Side-chain substitutions in a minibinder against a DjlA N-terminal domain-containing protein

The target, a co-chaperone DjlA N-terminal domain-containing protein from unclassified Candidatus Arthromitus: MFLSLFTDRERDLFYTLSLHLIESDGIITGEEKTMLEGFKLESGRKLERIHGTPNEIISELSLSSDKIKNCILLELIYVALSDNNYTENERSIISKVVSEFDICDSKFREIFDWVTNLKGMYSKILELVNVR

The starting binder, of 86 residues: MKFSKKVRSELKDLAIDLLEEVLGIDEDDAEELLEDFSDDEKLALIWAIARYALQHSDDKDLVRDVYSQLNELVREIFGDDDDDDD

Backbone model:
């Protein structure tokens, strides 16, 4: 949703973290592939993997504005929940992001609820199409 | 979320346009459907329609146009433009 707001560097760093989340369970779903194509369309260019550990990537992203960090966290939670398999490794990455971005619990809950709303709206589209 | 009158009008107009263009729901039916949607829900709906088009449409120009409109709306709502305080 928010990659149009990011710099090109932020887009590639975010993309790299997204790949770490997806790879944490070893299986890329069709939904995850569609999600990655959506990120490309939001960015208006091909996204590139950045060299570095997850911790190095998170540290660089922590220098972004508070608004951009909130958007990055929202997008990462969306990635982590895309296959309904919120693994321990994904939770570890998300927890590190929350810590390094200095995001309080109330803001985290607000962001998480927003992600749940986005996922719910796609189900409403499927209902509209099926006319049931 | 805090939406200006202009943004609220743009949310409604884009939601109607995408309901028709992507899902084939005519304007009158789209307006009726949206009466029960909050502004946040309209934004989520616009995104969900864009995702649906990406997943199900083989019209690449349509998909690109839908995402172009979504990107423009997101930049207007959330962009760094601290326009003058108006």
């Amino acid at each position: 949703m928010f990659l149009s707001l990011f710099t090109d560097r932020e887009r590639d760093l975010f993309y790299t973290l997204s790949l770490h989340l997806i790879e944490s369970d070893g299986i890329i779903t069709g939904e995850e592939k569609t999600m990655l194509e959506g990120f490309k369309l939001e960015s208006g260019r091909k996204l590139e993997r950045i060299h570095g550990t997850p911790n190095e990537i998170i540290s660089e992203l922590s220098l972004s504005s508070d608004k951009i960090k909130n958007c990055i966290l929202l997008e990462l939670i969306y990635v982590a929940l895309s296959d309904n398999n919120y693994t321990e490794n994904e939770r570890s990455i998300i927890s590190k992001v929350v810590s390094e971005f200095d995001i309080c619990d109330s803001k985290f809950r607000e962001i998480f609820d927003w992600v749940t709303n986005l996922k719910g709206m796609y189900s409403k589209i499927l209902e509209l199409v099926n006319v049931r | 979320m805090k939406f200006s009158k202009k943004v609220r009008s743009e949310l409604k107009d884009l939601a109607i346009d995408l309901l028709e263009e992507v899902l084939g729901i005519d304007e009158d039916d789209a307006e009726e459907l949206l009466e029960d949607f909050s502004d946040d829900e309209k934004l989520a709906l616009i995104w969900a329609i864009a995702r649906y088009a990406l997943q199900h449409s083989d019209d690449k120009d349509l998909v690109r146009d839908v995402y172009s409109q979504l990107n423009e709306l997101v930049r207007e709502i959330f962009g760094d433009d601290d326009d003058d305080d108006d």

The target site comprised a hydrophobic helical face from Trp114 to Val129, a more polar stretch from Glu31 to Glu42, the N-terminal residues, Lys67 and Tyr78. The binder met it mainly with helices 3 and 4. All structures and binding outcomes here were computed, and none came from an assay.

With leucine in place of Trp47 and asparagine in place of Arg51, both in helix 3, the binder was predicted to underperform the starting design, then the running best. Leu47 still touched the target's Met1 and Leu118 but not its Tyr78. Asparagine, probably too short, lost arginine's hydrogen bonds to that tyrosine and to the target's Glu31 backbone.

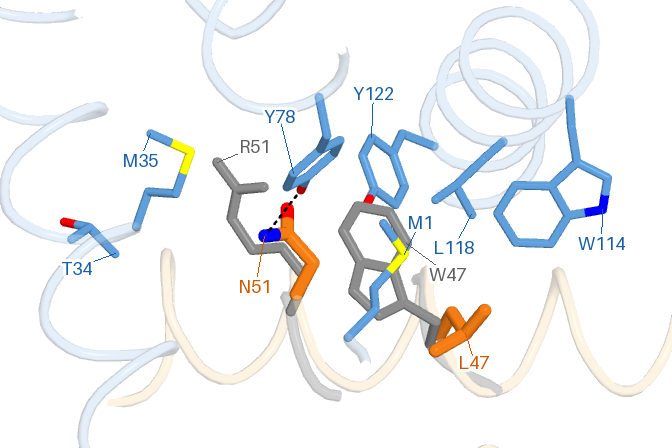
Leucine at 47 and asparagine at 51 near target Met1, Tyr78 and Tyr122, with old side chains gray, new ones orange and target residues blue. Throughout, dashed lines are the polar contacts of just the one model drawn; the text counts only contacts that most of the models share.

In round two, predicted binding with alanine in place of Phe37, leucine in place of Ala44 and isoleucine in place of Ala48 worsened. Loop position 37 lost the target's Met121. The larger helix 3 residues reached more of the hydrophobic face, but the binder's Ile49 and Tyr52 left target Ile125, so added bulk may have displaced existing packing.

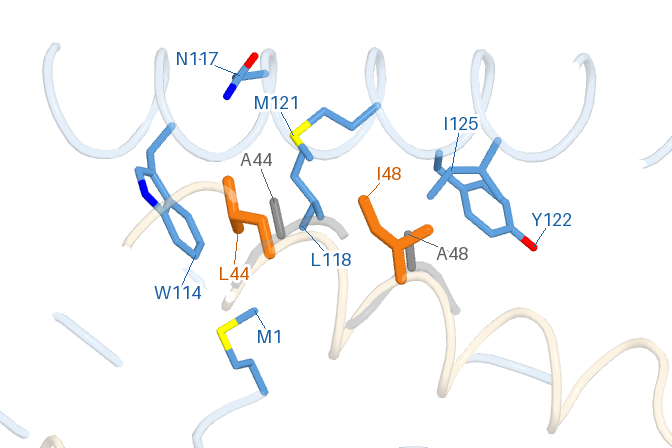
Isoleucine at 48 and leucine at 44 beside target Trp114, Leu118 and Met121.

Round three examined tyrosine in place of Arg51, serine in place of Leu54 and glutamate in place of Asp80. Predicted binding was greatly diminished. Tyr51 lay against target Met35 and Tyr122 without arginine's hydrogen bonds. In the same helix, Ser54 gave up leucine's packing on target Thr34, Glu37 and Leu41. Glu80, in the tail, kept the charge but not the salt bridge to target Lys67.

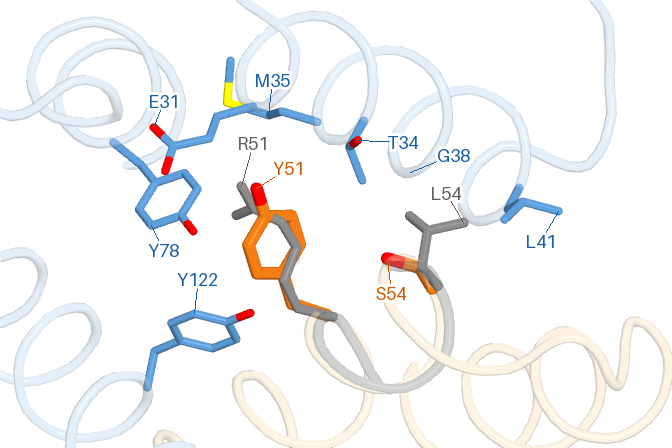
Tyrosine at 51 and serine at 54 near target Glu31, Thr34 and Leu41.

Relative to the running best, tyrosine in place of Leu54 and aspartate in place of Tyr67 sharply weakened the modeled association. Tyr54 traded leucine's partners for the target's Glu42. In helix 4, Asp67 lost the ring's packing on target Gly38, Leu41 and Glu42, and plausibly brought an unwelcome negative charge near that glutamate.

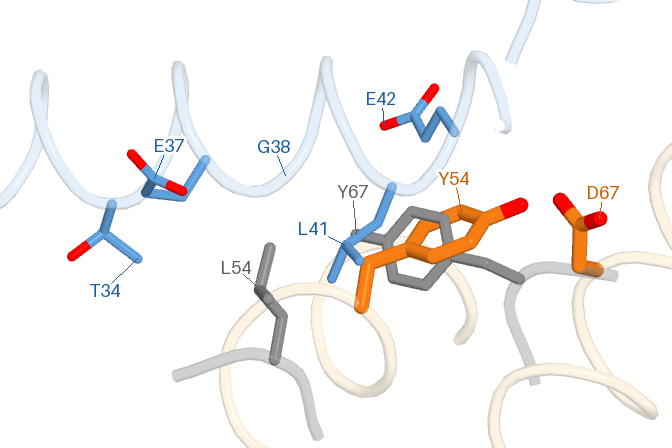
Tyrosine at 54 and aspartate at 67 near target Gly38, Leu41 and Glu42.

The variant with isoleucine in place of Leu33 and lysine in place of Leu43 showed a large loss of predicted affinity. Leu33, in helix 2, had touched the target's Leu128, and Leu43, in helix 3, its Met1 and Trp114. A charge might suit that greasy patch poorly, but the variant could not be placed reliably enough to tell.

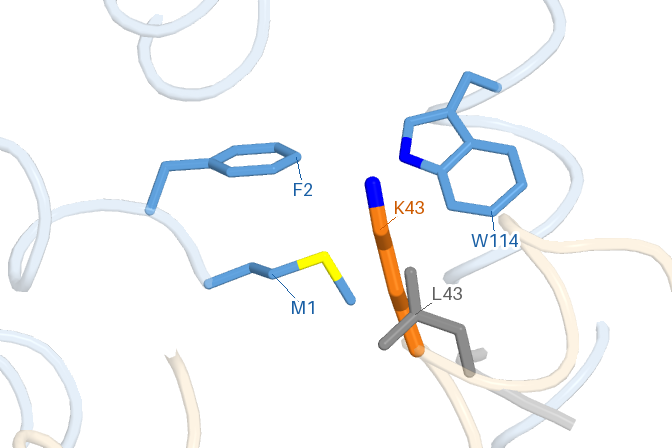
Lysine at 43, laid onto the earlier design's pose, near target Met1, Phe2 and Trp114.

Modeling suggested that, with histidine in place of Gln55 and tyrosine in place of Val74, the binder lost much of its affinity. His55, in helix 3, preserved the hydrogen bond to target Thr34. Tyr74, in helix 4, shifted from the target's Phe2 and Leu5 to Met1 and Phe2, while the binder's Leu43 lost Met1. I suspected crowding at the target's N-terminus.

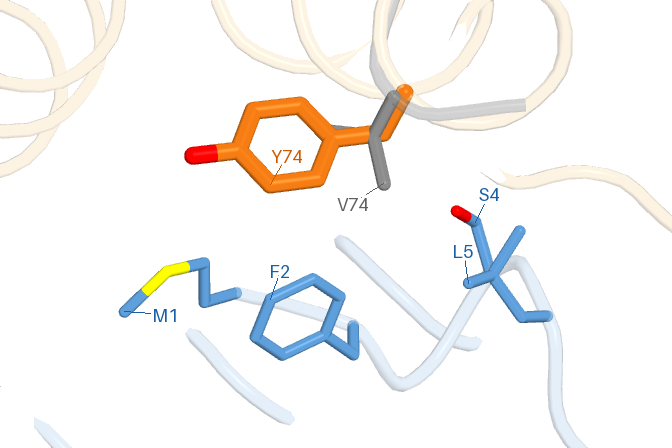
Tyrosine at 74 beside target Met1, Phe2 and Leu5.

With methionine in place of Leu43 and asparagine in place of Arg51, the binder was expected to underperform the running best. Met43 lost the target's Met1 and only grazed its Trp114. Asn51 this time hydrogen-bonded to target Tyr78, but still missed the Glu31 backbone and Thr34, again suggesting that reach mattered.

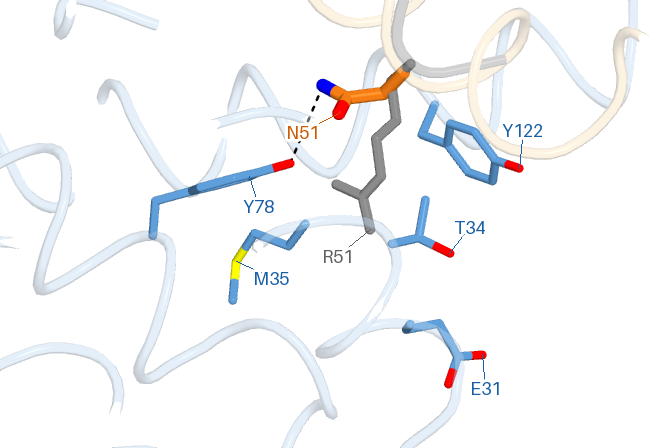
Asparagine at 51 near target Glu31, Thr34 and Tyr78.

In round eight, computed binding with isoleucine in place of Arg51 and tryptophan in place of Gly79 worsened. Ile51 rested against target Tyr78 and Tyr122, but its hydrocarbon side chain could donate no hydrogen bonds. Trp79, just past helix 4, lost glycine's backbone hydrogen bond to target Lys67 and merely brushed target Leu5.

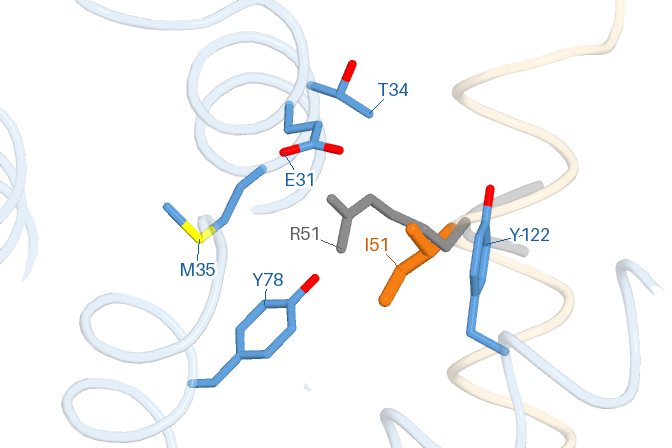
Isoleucine at 51 near target Glu31, Tyr78 and Tyr122.

Round nine examined serine in place of Ala48 and leucine in place of Val74. Predicted binding was greatly diminished. Ser48 kept alanine's partners, target Met121 and Tyr122, whereas Leu74 exchanged target Phe2 and Leu5 for Met1. The binder's Asn71 also lost its hydrogen bond to the target's Leu41 backbone, so extra bulk may have unsettled helix 4.

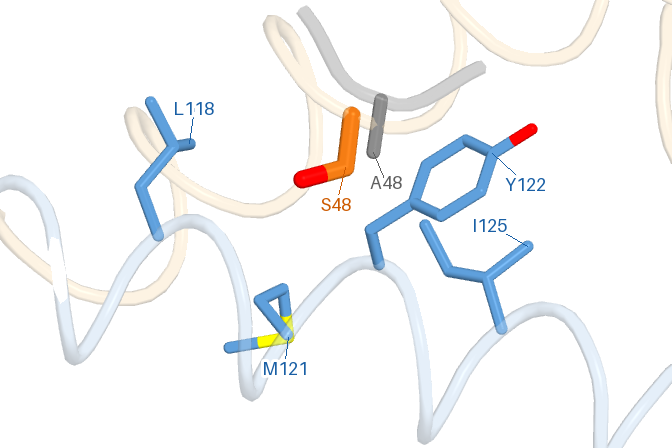
Serine at 48 facing target Met121 and Tyr122.

Relative to the running best, alanine in place of Leu45 and methionine in place of Phe78 weakened the predicted association. Ala45, in helix 3, still met the target's Met121 but fell short of Ile125. Met78, at the end of helix 4, kept the contacts with target Phe2, Leu5 and Lys67, making the truncation the more visible loss.

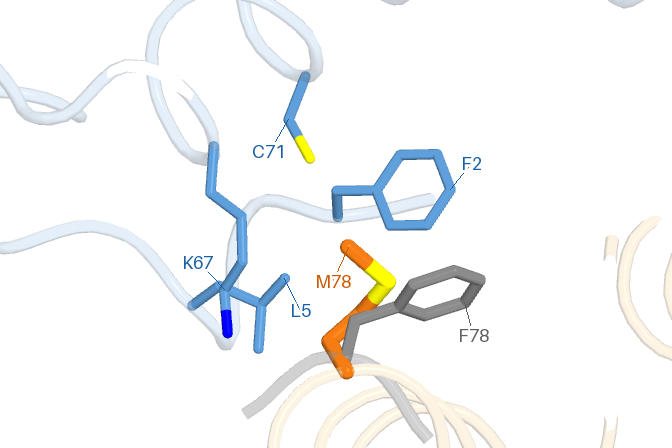
Methionine at 78 beside target Phe2, Leu5 and Lys67.

The variant with tyrosine in place of Phe37, leucine in place of Glu41 and leucine in place of Ala44 had about the same predicted affinity as the running best. Binder positions 37 and 41, the latter early in helix 3, stayed on target Met121. Leu44 spread from that methionine onto target Trp114, Asn117 and Leu118, without net benefit in this combination.

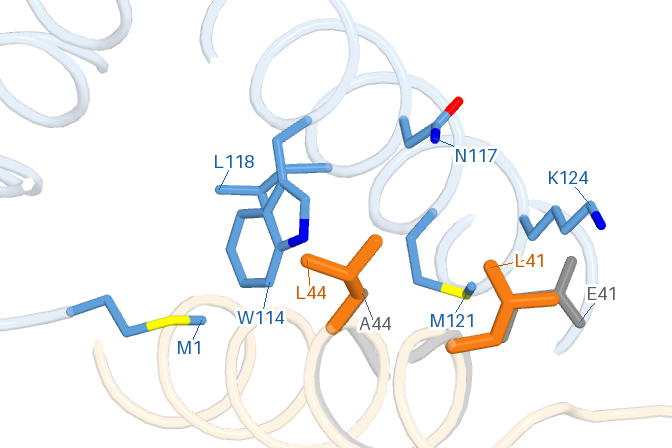
Leucines at 44 and 41 near target Trp114, Leu118 and Met121.

Modeling suggested that, with serine in place of Val74 and methionine in place of Phe78, the binder lost affinity. Ser74 gave up target Leu5 but hydrogen-bonded to the target's Met1 backbone, and Met78 kept phenylalanine's partners. Further off, the binder's Trp47 lost target Tyr78 and Leu118. Neither substitution could be blamed alone.

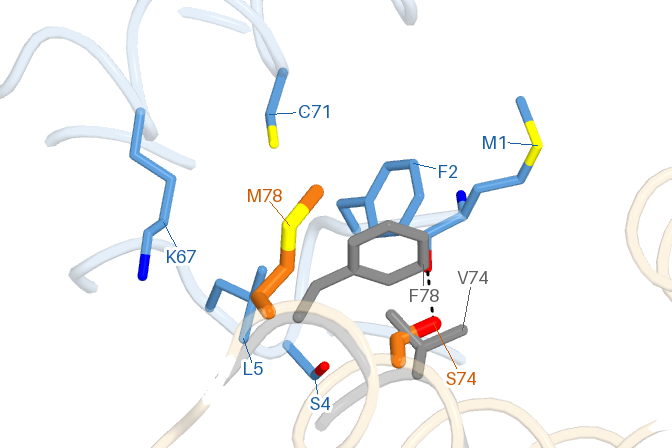
Methionine at 78 and serine at 74 near target Met1, Phe2 and Leu5.

With tyrosine in place of Trp47 and serine in place of Ala48, the binder was predicted to outbind the running best, and both substitutions were carried forward. Tyr47 reached the same target residues, Met1, Tyr78 and Leu118, with a smaller ring, while Ser48 added target Ile125. Such similar contacts did little to explain the gain, though they suggested that serine alone had not caused round nine's loss.

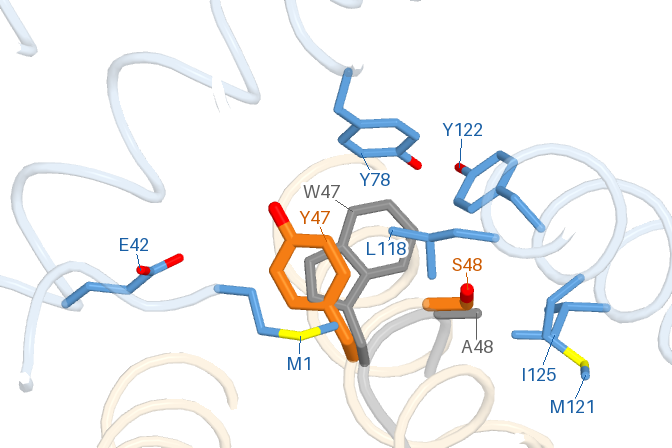
Tyrosine at 47 and serine at 48 near target Tyr78, Leu118 and Ile125.

In round fourteen, predicted binding with alanine in place of Leu19, isoleucine in place of Leu43 and leucine in place of Tyr47 worsened. Position 19, in helix 1, lost a marginal contact with target Leu128, and Ile43 lost target Met1. Leu47 picked up target Trp114 but, as in round one, missed target Tyr78, hinting that a ring fitted better here.

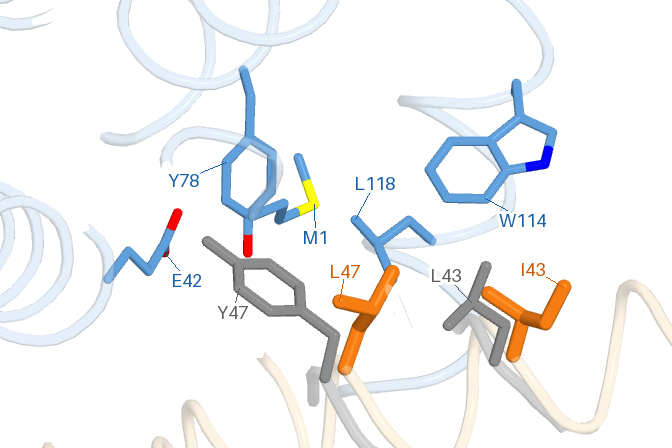
Leucine at 47 and isoleucine at 43 near target Met1, Tyr78 and Trp114.

Round fifteen examined phenylalanine in place of Leu19 and leucine in place of Val74. Computed binding was diminished. Phe19 made firmer contact with the target's Leu128, but Leu74 again abandoned target Phe2 and Leu5 for Met1, consistent with limited room at that position.

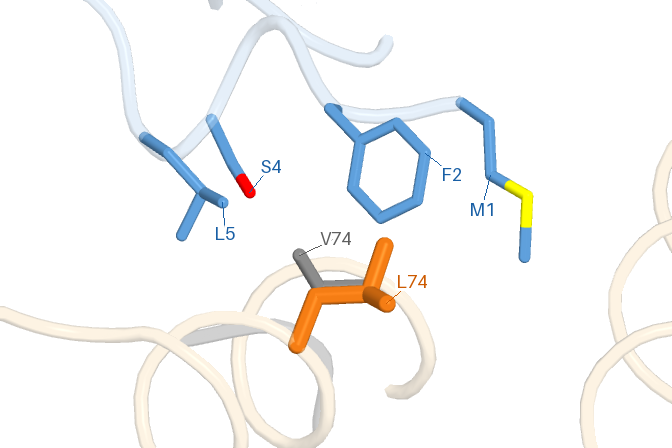
Leucine at 74 beside target Met1, Phe2 and Leu5.

Relative to the running best, isoleucine in place of Leu33 and threonine in place of Asp80 left the predicted association about the same, and neither was kept. Ile33 loosened its contact with target Leu128, and neutral Thr80 lost the salt bridge to target Lys67. Both interactions thus looked dispensable, which cast suspicion on Lys43 in round five.

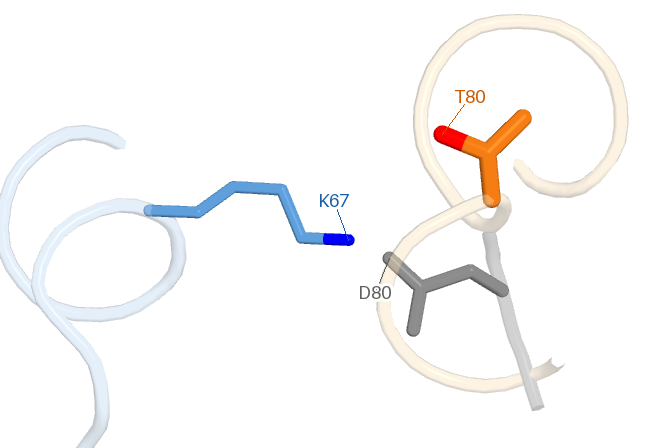
Threonine at 80 near target Lys67.

The variant with leucine in place of Ala44 and tyrosine in place of His56 gained predicted affinity and became the running best. Where alanine had touched only the target's Met121, leucine also covered Trp114, Asn117 and Leu118. Tyr56, late in helix 3, skimmed target Tyr122, as histidine had, and also Leu126. Burying more hydrophobic surface plausibly helped, but Leu44 had brought no net gain in earlier combinations and could not take sole credit.

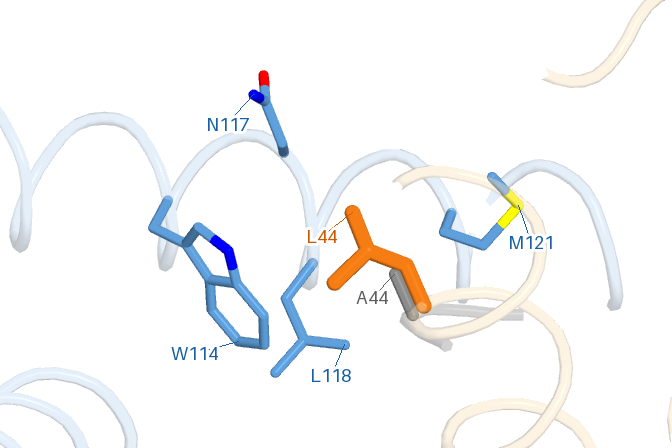
Leucine at 44 facing target Trp114, Asn117, Leu118 and Met121.

Modeling suggested that, with arginine in place of Leu23 and leucine in place of Phe37, the binder lost a great deal of affinity. Arg23, in helix 1, left the target's Ile125 to pack on Val129 and hydrogen-bond to its backbone, while the binder's Tyr52 lost that valine. Leu37, like alanine earlier, failed to hold target Met121. The new polar bond apparently could not offset the lost hydrophobic packing.

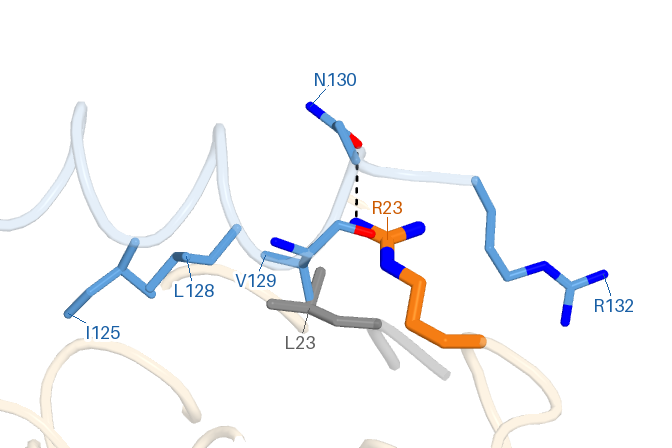
Arginine at 23 near target Ile125, Leu128 and Val129.

With alanine in place of Ser48, phenylalanine in place of Tyr52 and serine in place of Val74, the binder was predicted to outbind the running best, and all three were kept. Ala48 stayed on target Met121 and Tyr122, and Phe52, in helix 3, on target Ile125, Leu126 and Val129; shedding hydroxyls may have suited this nonpolar face. Ser74 swapped valine's packing for a hydrogen bond to the target's Met1 backbone. The binder's Tyr47 moved from target Tyr78 and Leu118 to Trp114, and its Arg51 traded the bond to target Tyr78 for one to the Glu31 backbone. Since Ser74 had also appeared in a losing pair, the credit remained with the combination.

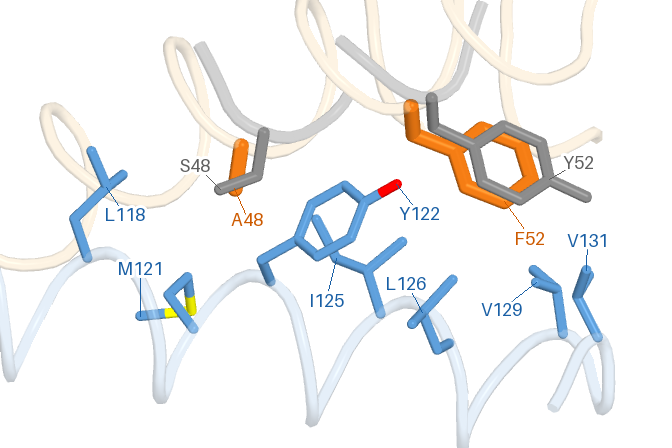
Phenylalanine at 52 and alanine at 48 near target Met121, Ile125 and Val129.

That design was the best overall, with a confidently modeled interface and far better predicted binding than the start. It retained Leu44, Tyr47, Phe52, Tyr56 and Ser74, with position 48 back to alanine.

Its sequence: MKFSKKVRSELKDLAIDLLEEVLGIDEDDAEELLEDFSDDEKLLLIYAIARFALQYSDDKDLVRDVYSQLNELSREIFGDDDDDDD

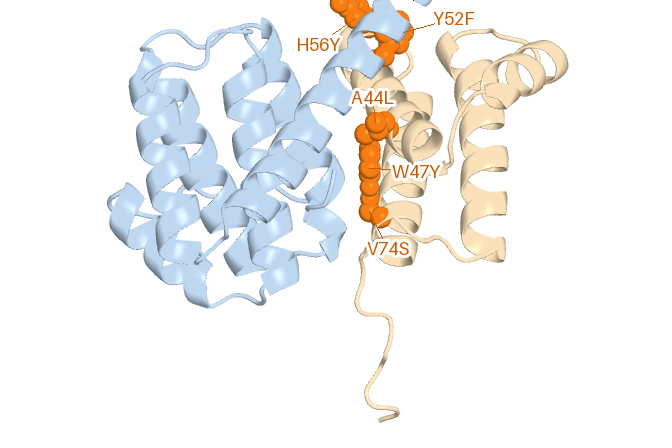
The whole final complex, with the target pale blue, the binder pale orange and side chains differing from the start as orange spheres.

Although no substitution was tested alone, the predictions favored broad nonpolar coverage of the target's Trp114 to Val129 face, chiefly from helix 3. That meant leucine at binder positions 23, 44 and 45, a small residue at 48, and aromatic rings at 37, 47, 52 and 56. Against the target's Glu31 to Glu42 stretch, they favored the long, hydrogen-bonding Arg51, with Leu54 and Tyr67 packing alongside and Gln55 bonded to target Thr34. Near the target's N-terminus, they favored serine or valine at binder position 74, with Phe78 and Leu43 left in place, although Leu43 made no steady contact in the final model.

The predictions argued against replacing the binder's Arg51, enlarging position 74, losing the ring at 37 or 47, or introducing charge at 23, 43 or 67. The tail's salt bridge to target Lys67 appeared optional, and extra contacts did not reliably raise predicted affinity when established packing was lost alongside them.